Replacements in a minibinder against pyridoxamine 5-phosphate oxidase from Actinomycetes

Target sequence: MALTLQERQEFLAQPHIGALAVAVGSDRAPLNVPIWYQYSPGGELWVTTGAESRKVRALEGAGRFSLMVQTVEPRVRYVTAEGAVLRIEPATEAMLHEMAARYLPADKVEPYLKFAESLGPQVAVFMRPEQWLSADMGAA

Starting binder: QKSLLTKKEMKYDLKIVFLALLQLRFSFENPDDGGLKMSEDDYKKFFKKMGFSDEVWNKFKKVFFDNFGNQ

A model of the two together, with the target as the first chain:
Amino acid sequence: MALTLQERQEFLAQPHIGALAVAVGSDRAPLNVPIWYQYSPGGELWVTTGAESRKVRALEGAGRFSLMVQTVEPRVRYVTAEGAVLRIEPATEAMLHEMAARYLPADKVEPYLKFAESLGPQVAVFMRPEQWLSADMGAA
Amino acid sequence: QKSLLTKKEMKYDLKIVFLALLQLRFSFENPDDGGLKMSEDDYKKFFKKMGFSDEVWNKFKKVFFDNFGNQ
């Protein structure tokens, strides 16, 4: 069964691993990679990633992406949100901290941020979900 | 060894490793070919800086390199 709008938004608000898909050209399948994301119901979805990554180049070119999240336990469910890229900005320390705290236990957040800083600069990419797909396939 | 992690603790620590490395690896891949930007030494430094035990590192290393080496 499809989820209601509220159910889709609440599921997306949980820190699942997203599968980001973005077009990369007429003769290639989309780039499809796992990613951390942030979302609050009714708001914008955003991701952080390396400023010089393939996905940022693809996002600039396509101007749109989709993000799918799923579980297989305790229930088999998925939600896909799709929309236009609203903006791409340098990621602030506060954004990077918020993202890491969403996925990592508290004692791992600061060591993670210091290590990530050594690898290079990051951007935040924002989207407002415009189109949705979803299903709840039942208990696993 | 008395201080060894239980299976549950090892699984939890490796889940945290996976969550962190997933984001790092795909954020900082080589843009030309999508290849790995982190060397084995970079992974080892990551484990040390994050405070994971040598036991967690050894388990990760065995899985990571056995999969590459046996293909």

All structures and effects here were computed rather than measured, with each effect drawn from a comparison of predicted interfaces.

1. Think of L22I/K45L as a neutral change in predicted binding. Binder L22, in the first helix, had lain against target I17 and P34, and isoleucine reached only P34, apparently at little cost. Position 45, in the second helix, grazed target F115 as either lysine or leucine. The starting binder remained the template, the design on which further replacements were made.

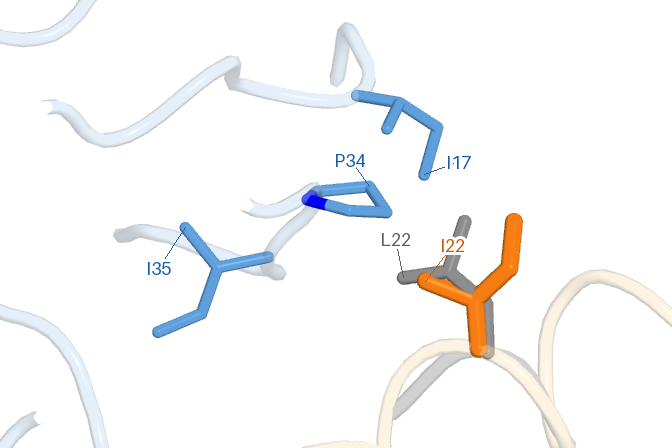
L22I beside target I17, P34 and I35, with the old side chain gray, the new one orange and target residues blue. Throughout, dashed lines are the polar contacts of just the one model drawn; the discussion ignores those that don't recur across predictions.

2. The Q23H/F28H/D42N variant was compared with the template, and its predicted binding was judged worse. Binder Q23 had hydrogen-bonded to the backbone of target W36 and T48, but histidine bonded only to W36. In the following loop, H28 held target L119 and Q122 while losing the contacts phenylalanine had made with G50 and G120. N42 gave up a faint touch on target F115. The histidines plausibly fitted less well, though neither was tested alone.

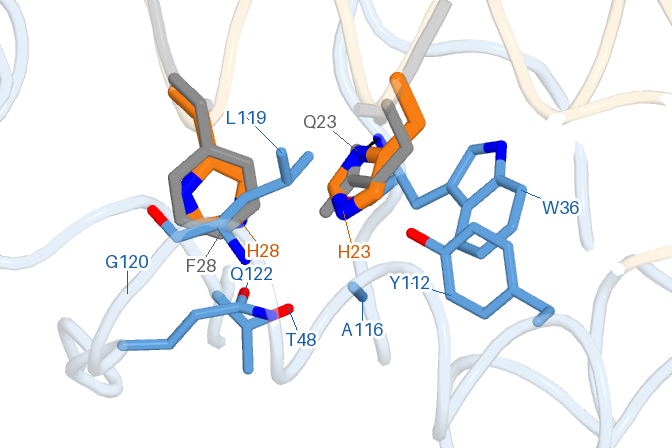
F28H and Q23H among target W36, T48, L119, G120 and Q122.

3. Introducing M38F/K49I raised predicted binding. Binder loop residue M38 had rested on target F115, and phenylalanine extended that contact to L119. In the second helix, K49 had only brushed target P111 and F115, whereas isoleucine sat firmly against both. Each replacement probably covered more of this hydrophobic target helix, although their shares could not be separated. This variant became the template.

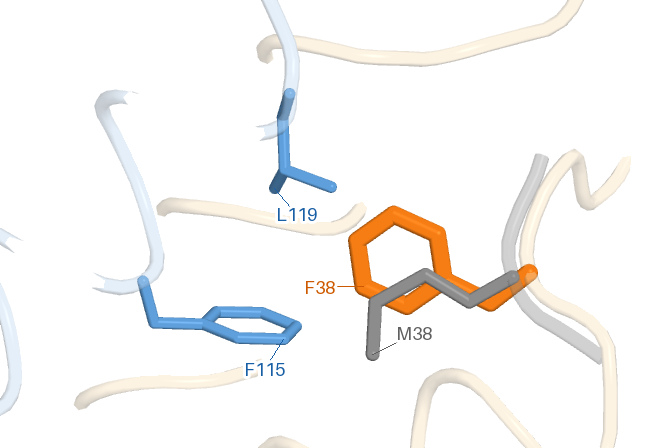
M38F next to target F115 and L119.

4. R25K/E29D was best thought of as neutral for predicted binding. Binder position 25 had no lasting target contact with either basic side chain. Loop residue E29 had leaned on target S53 and R54 and hydrogen-bonded to the R54 backbone. The shorter aspartate lost all of this, which suggested that these loop contacts contributed little. The template was kept.

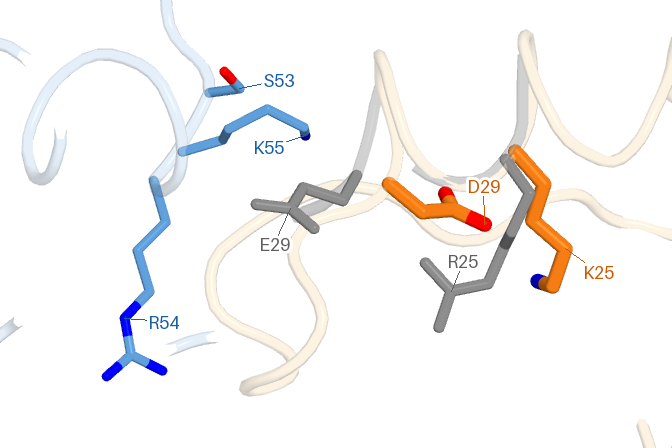
E29D and R25K near target S53, R54 and K55.

5. Set against the template, E29D/N30G was judged equivalent in predicted binding. This time binder D29 preserved the glutamate's contacts with target S53 and R54 and added a salt bridge to R57. Position 30 stayed clear of the target. Elsewhere, binder L19 slipped from target W36 and Y103 while binder L36 gained L119, so gains and losses may have cancelled. The template stayed.

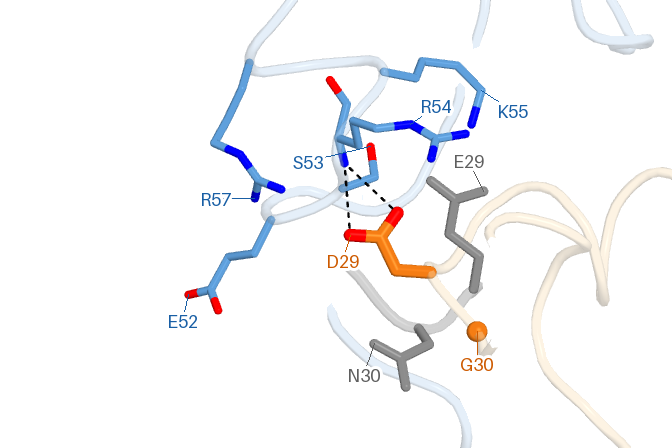
E29D and N30G near target S53, R54 and R57.

6. Introducing L19M/F38L/M50Y lowered predicted binding sharply. Binder M19 still met target I17, W36 and Y103, but lacked the backbone hydrogen bond that leucine had made to W36. L38 kept target L119 and lost F115. At position 50 in the second helix, tyrosine retained target K108 and P111 but lost the methionine's contact with Y112. Binder L22 and F52 also came away from the target, so the damage appeared spread across the interface.

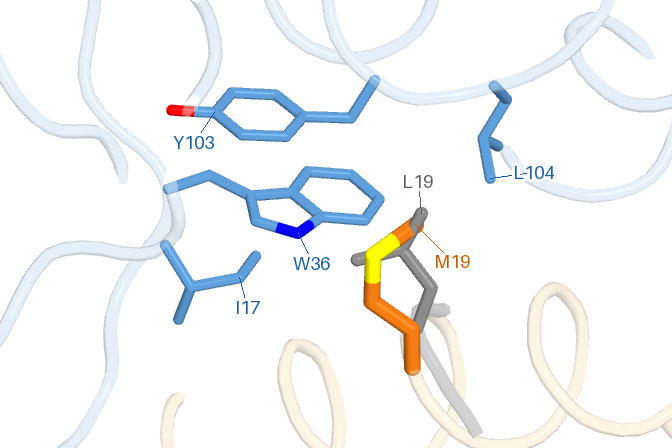
L19M with target I17, W36, Y103 and L104.

7. Think of A20L/L24Y/F26E, all in the first helix, as a large downgrade to predicted binding. Binder A20 had sat against target Y112, and the bulkier leucine also reached L104. Y24 traded the leucine's contacts with target Y112 and A116 for L119, keeping F115. E26 gained a salt bridge to target K55 but lost the phenylalanine's contact with P34. Binder S27 also lost its backbone bond to target G50, hinting that the extra bulk had unseated the helix.

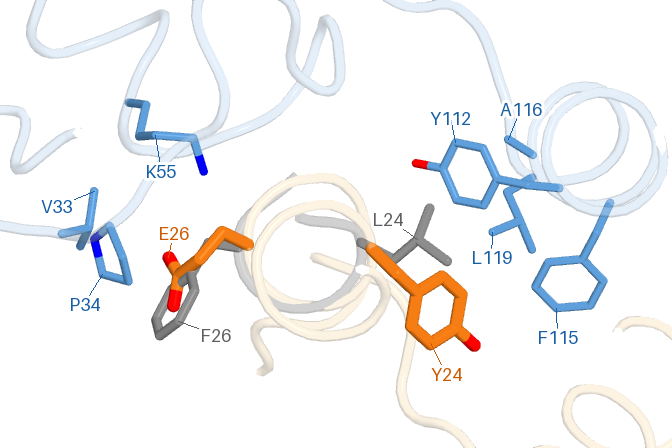
F26E and L24Y with target V33, P34, K55, Y112, F115 and L119.

8. The D33G/D42E variant was weighed against the template, and its predicted binding came out about the same. Binder position 33 skimmed target R54 before and after, as position 42 did target F115. Both lay at the rim of the interface, which probably explained the tolerance. Neither replacement was adopted here.

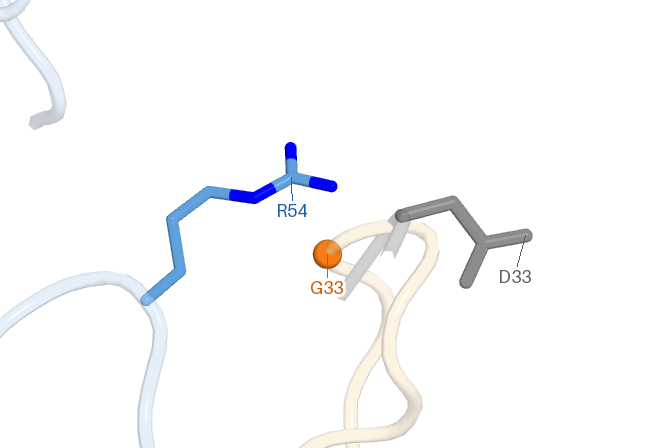
D33G beside target R54.

9. Introducing L4K/E29D/D42E increased predicted binding. Binder position 4 had no stable target contact as leucine or lysine. D29 kept only the hydrogen bond to the target R54 backbone, and E42 still just grazed target F115. Binder D32 gained a salt bridge to target R57 as P31 lost a backbone bond to it. E29D and D42E had each appeared in neutral variants, but L4K was never tested alone, and the contacts did not clearly explain the gain. This variant became the template.

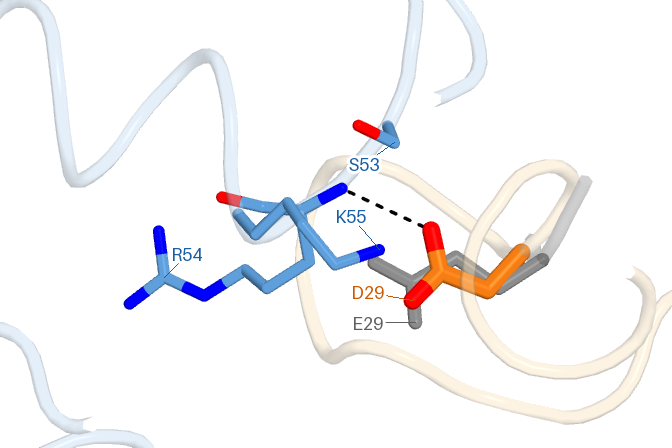
E29D near target S53, R54 and K55.

10. L24I/S27G/P31M amounted to a downgrade in predicted binding. Binder I24 kept target Y112 and F115 but shifted from A116 to L119. S27 had nestled against target T49 and hydrogen-bonded to it, whereas glycine offered only backbone bonds to T49 and G50. M31 lost the proline's contact with target R57. Removing both the serine side chain and a rigid proline may have loosened the end of the helix and the loop beyond.

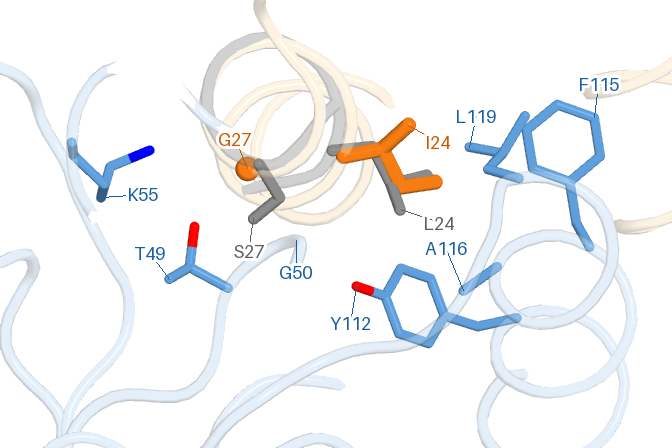
S27G and L24I with target T49, G50, Y112, F115, A116 and L119.

11. When D41E/W57F was compared with the template, its predicted binding was judged worse. Neither binder position, in the second and third helices respectively, held a contact with the target before or after, so the interface gave no explanation. The tryptophan may have supported the binder's own fold.

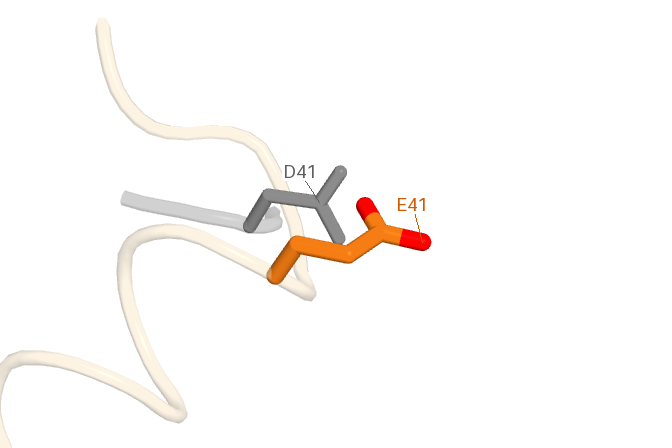
D41E, with no target residue close enough to be drawn.

12. Introducing L24I/F26Y/N30G reduced predicted binding. Binder I24 again exchanged target A116 for L119. Y26 kept the backbone bond to target K55 but lost the phenylalanine's contacts with V33 and P34, perhaps because a hydroxyl suited that nonpolar patch poorly. G30 gave up a faint touch on target R54. Since N30G had been tolerated earlier, the helix replacements were the likelier causes.

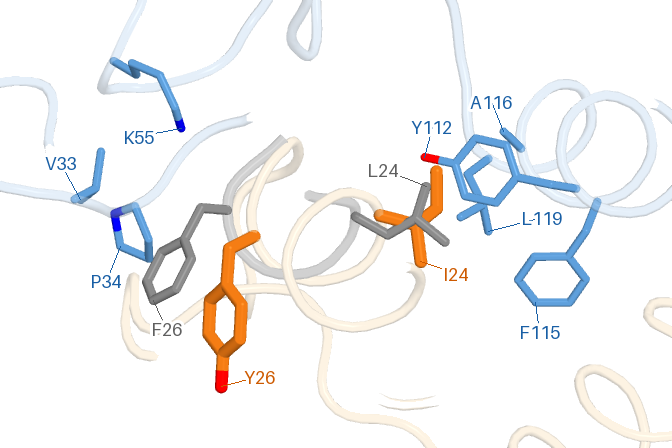
L24I and F26Y with target V33, P34, Y112, F115, A116 and L119.

13. Think of I16S/L19Y/D29N as a steep drop in predicted binding. Binder S16 still touched target P105, though serine offered much less nonpolar surface than isoleucine. Y19 kept target I17 and the backbone bond to W36, and added Y103. N29 lost the hydrogen bond to target R54, and binder D32 lost its salt bridge to R57. With the helix contacts largely intact, the size of the drop was not well explained.

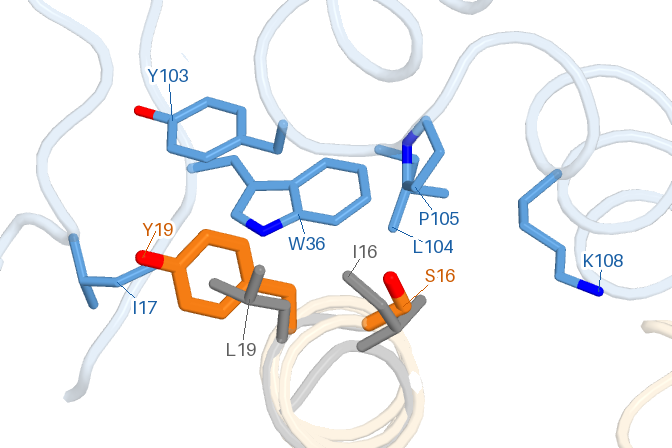
L19Y and I16S with target I17, W36, Y103 and P105.

14. The L22M/D33N/E42Y variant was assessed against the template and judged worse in predicted binding. Binder L22 had spanned target I17, P34 and I35, and methionine missed I35. N33 drifted off target R54. Y42 gained firm contact with target F115 and L119, but binder S27 and D29 lost their hydrogen bonds to target T49 and R54. Added cover on the hydrophobic helix was evidently no guarantee of improvement.

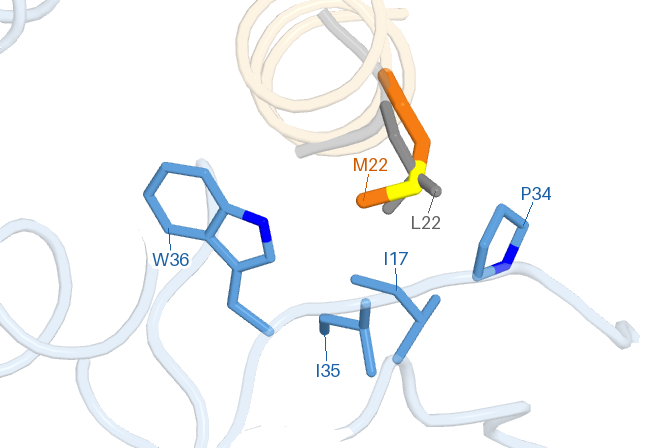
L22M beside target I17, P34, I35 and W36.

15. Introducing L24I/D29A/P31Y weakened predicted binding. Binder I24 lost target A116, this time without gaining L119. A29 could not make the aspartate's hydrogen bond to target R54, and Y31 left target R57. Binder D32 switched its salt bridge from R57 to R54. Every variant carrying L24I had fared worse, suggesting that a beta-branched side chain fitted poorly there, though other replacements always came with it.

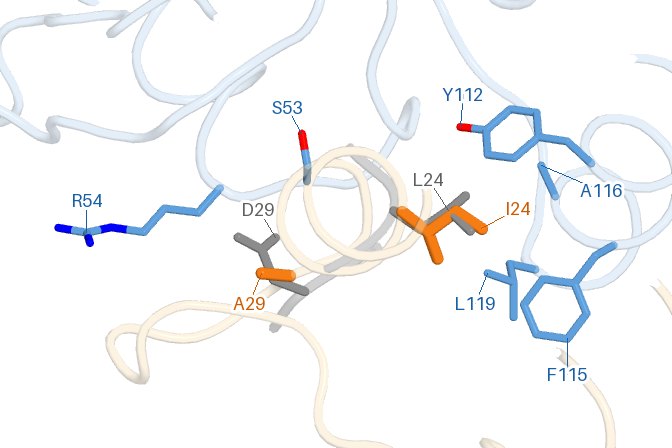
L24I and D29A with target S53, R54, Y112, F115 and A116.

16. P31E/K45Q/M50N could be regarded as a major downgrade to predicted binding. Binder E31 formed a salt bridge with target R57, while D32 lost its own. Q45 lost the lysine's contact with target F115. N50 kept target P111 and hydrogen-bonded to K108 and Y112, but no longer lay along those two residues as methionine had. The new polar contacts seemed a poor substitute for nonpolar cover.

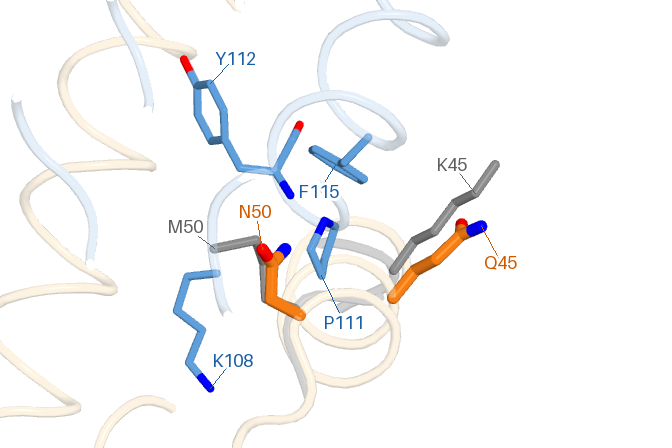
M50N and K45Q with target K108, P111, Y112 and F115.

17. The D33G/L36K variant was compared with the template and rated equivalent in predicted binding. Binder G33 brushed target R54 just as the aspartate had. Loop residue L36 had made no consistent contact, and lysine only skimmed target L119. Binder S27 and D32 lost their hydrogen bond to target T49 and salt bridge to R57, so neither interaction appeared essential. The template was unchanged.

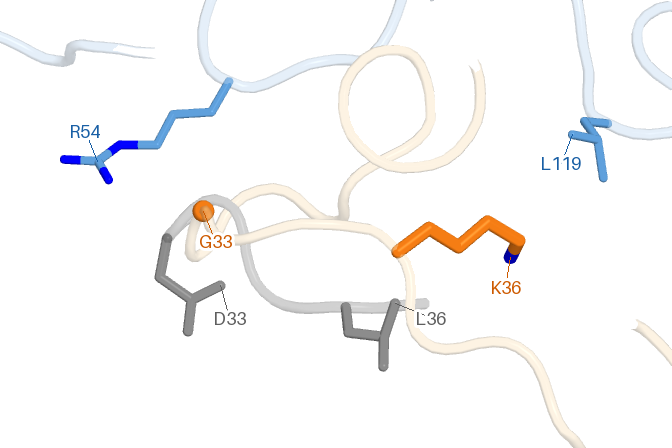
D33G and L36K near target R54 and L119.

18. Introducing Q23R/F38Y cut predicted binding severely. Binder R23 kept the bond to the target T48 backbone and added bonds to T48 itself and Q122, but, like histidine earlier, failed to bridge the W36 and T48 backbones. Y38 lost the phenylalanine's contact with target L119, and binder S27 pulled away from target T49. A long charged side chain may have crowded the site at position 23, though the tyrosine could also have been responsible.

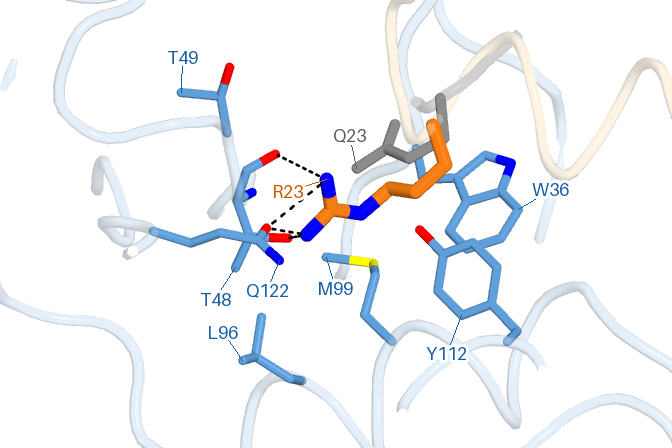
Q23R among target W36, T48, T49 and Q122.

19. Think of A20E/L22M/K45Q as a large loss in predicted binding. Binder E20 reached target L104 as well as Y112, placing a charge against largely nonpolar side chains. M22 again missed target I35, and Q45 again left target F115. Both larger residues tried at position 20 belonged to much poorer variants, consistent with a space best suited to alanine, although neither was isolated.

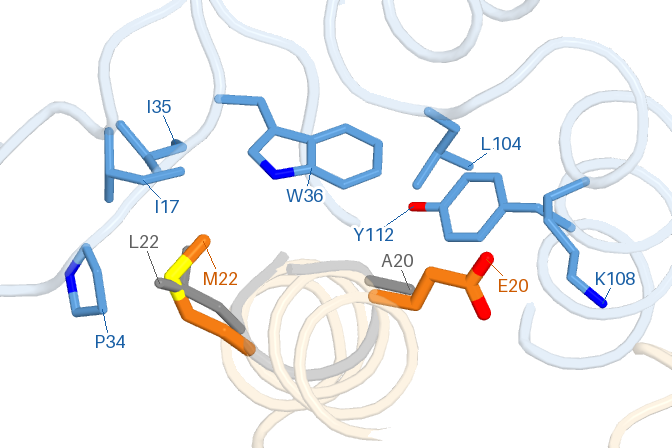
A20E and L22M with target I17, P34, I35, L104 and Y112.

The best design was variant 9, which carried L4K/E29D/M38F/D42E/K49I relative to the start. Its interface was modelled with confidence, and its predicted binding was far better than the starting binder's.

Final binder: QKSKLTKKEMKYDLKIVFLALLQLRFSFDNPDDGGLKFSEDEYKKFFKIMGFSDEVWNKFKKVFFDNFGNQ

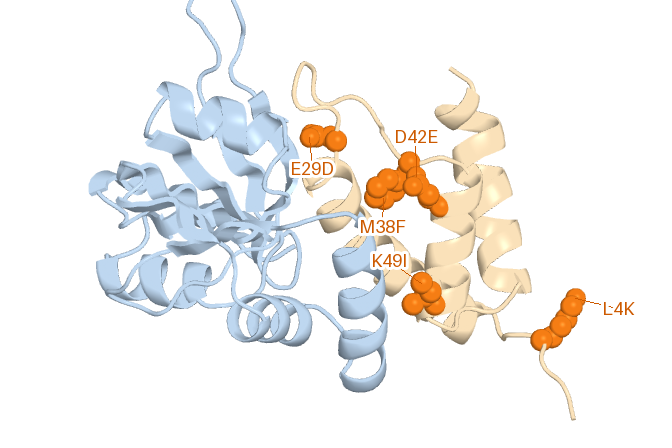
The whole final complex, with the target pale blue, the binder pale orange and the side chains that differ from the start as orange spheres.

The predictions favored a closely fitted, mostly nonpolar first helix, although the preference at any one position was inferred from combined replacements. Binder I16 lay on target P105, L19 on I17, and L22 on I17, P34 and I35, with isoleucine also tolerated at 22. Small A20 faced target Y112, L24 met Y112, F115 and A116, and F26 covered V33 and P34. Just past the helix, F28 lay against target G50, L119, G120 and Q122. Two neutral polar side chains completed this face: binder Q23, bridging the target W36 and T48 backbones, and S27, against target T49.

The predictions also favored hydrophobic cover along the target helix from K108 to L119, supplied by binder F38, F46, I49, M50 and F52, with K45 alongside. In the binder loop facing target R54 and R57, they favored keeping P31 and an acidic residue at 29, though individual salt bridges came and went without tracking the outcome. Binder positions 25, 30, 33 and 36 accepted some change.

The predictions argued against enlarging binder position 20, histidine or arginine at 23, isoleucine or tyrosine at 24, and glycine at 27. They likewise disfavored more polar replacements at 16, 26, 28, 38 and 50, and methionine or tyrosine at 19. Even binder D41 and W57, away from the interface, were better left as they were.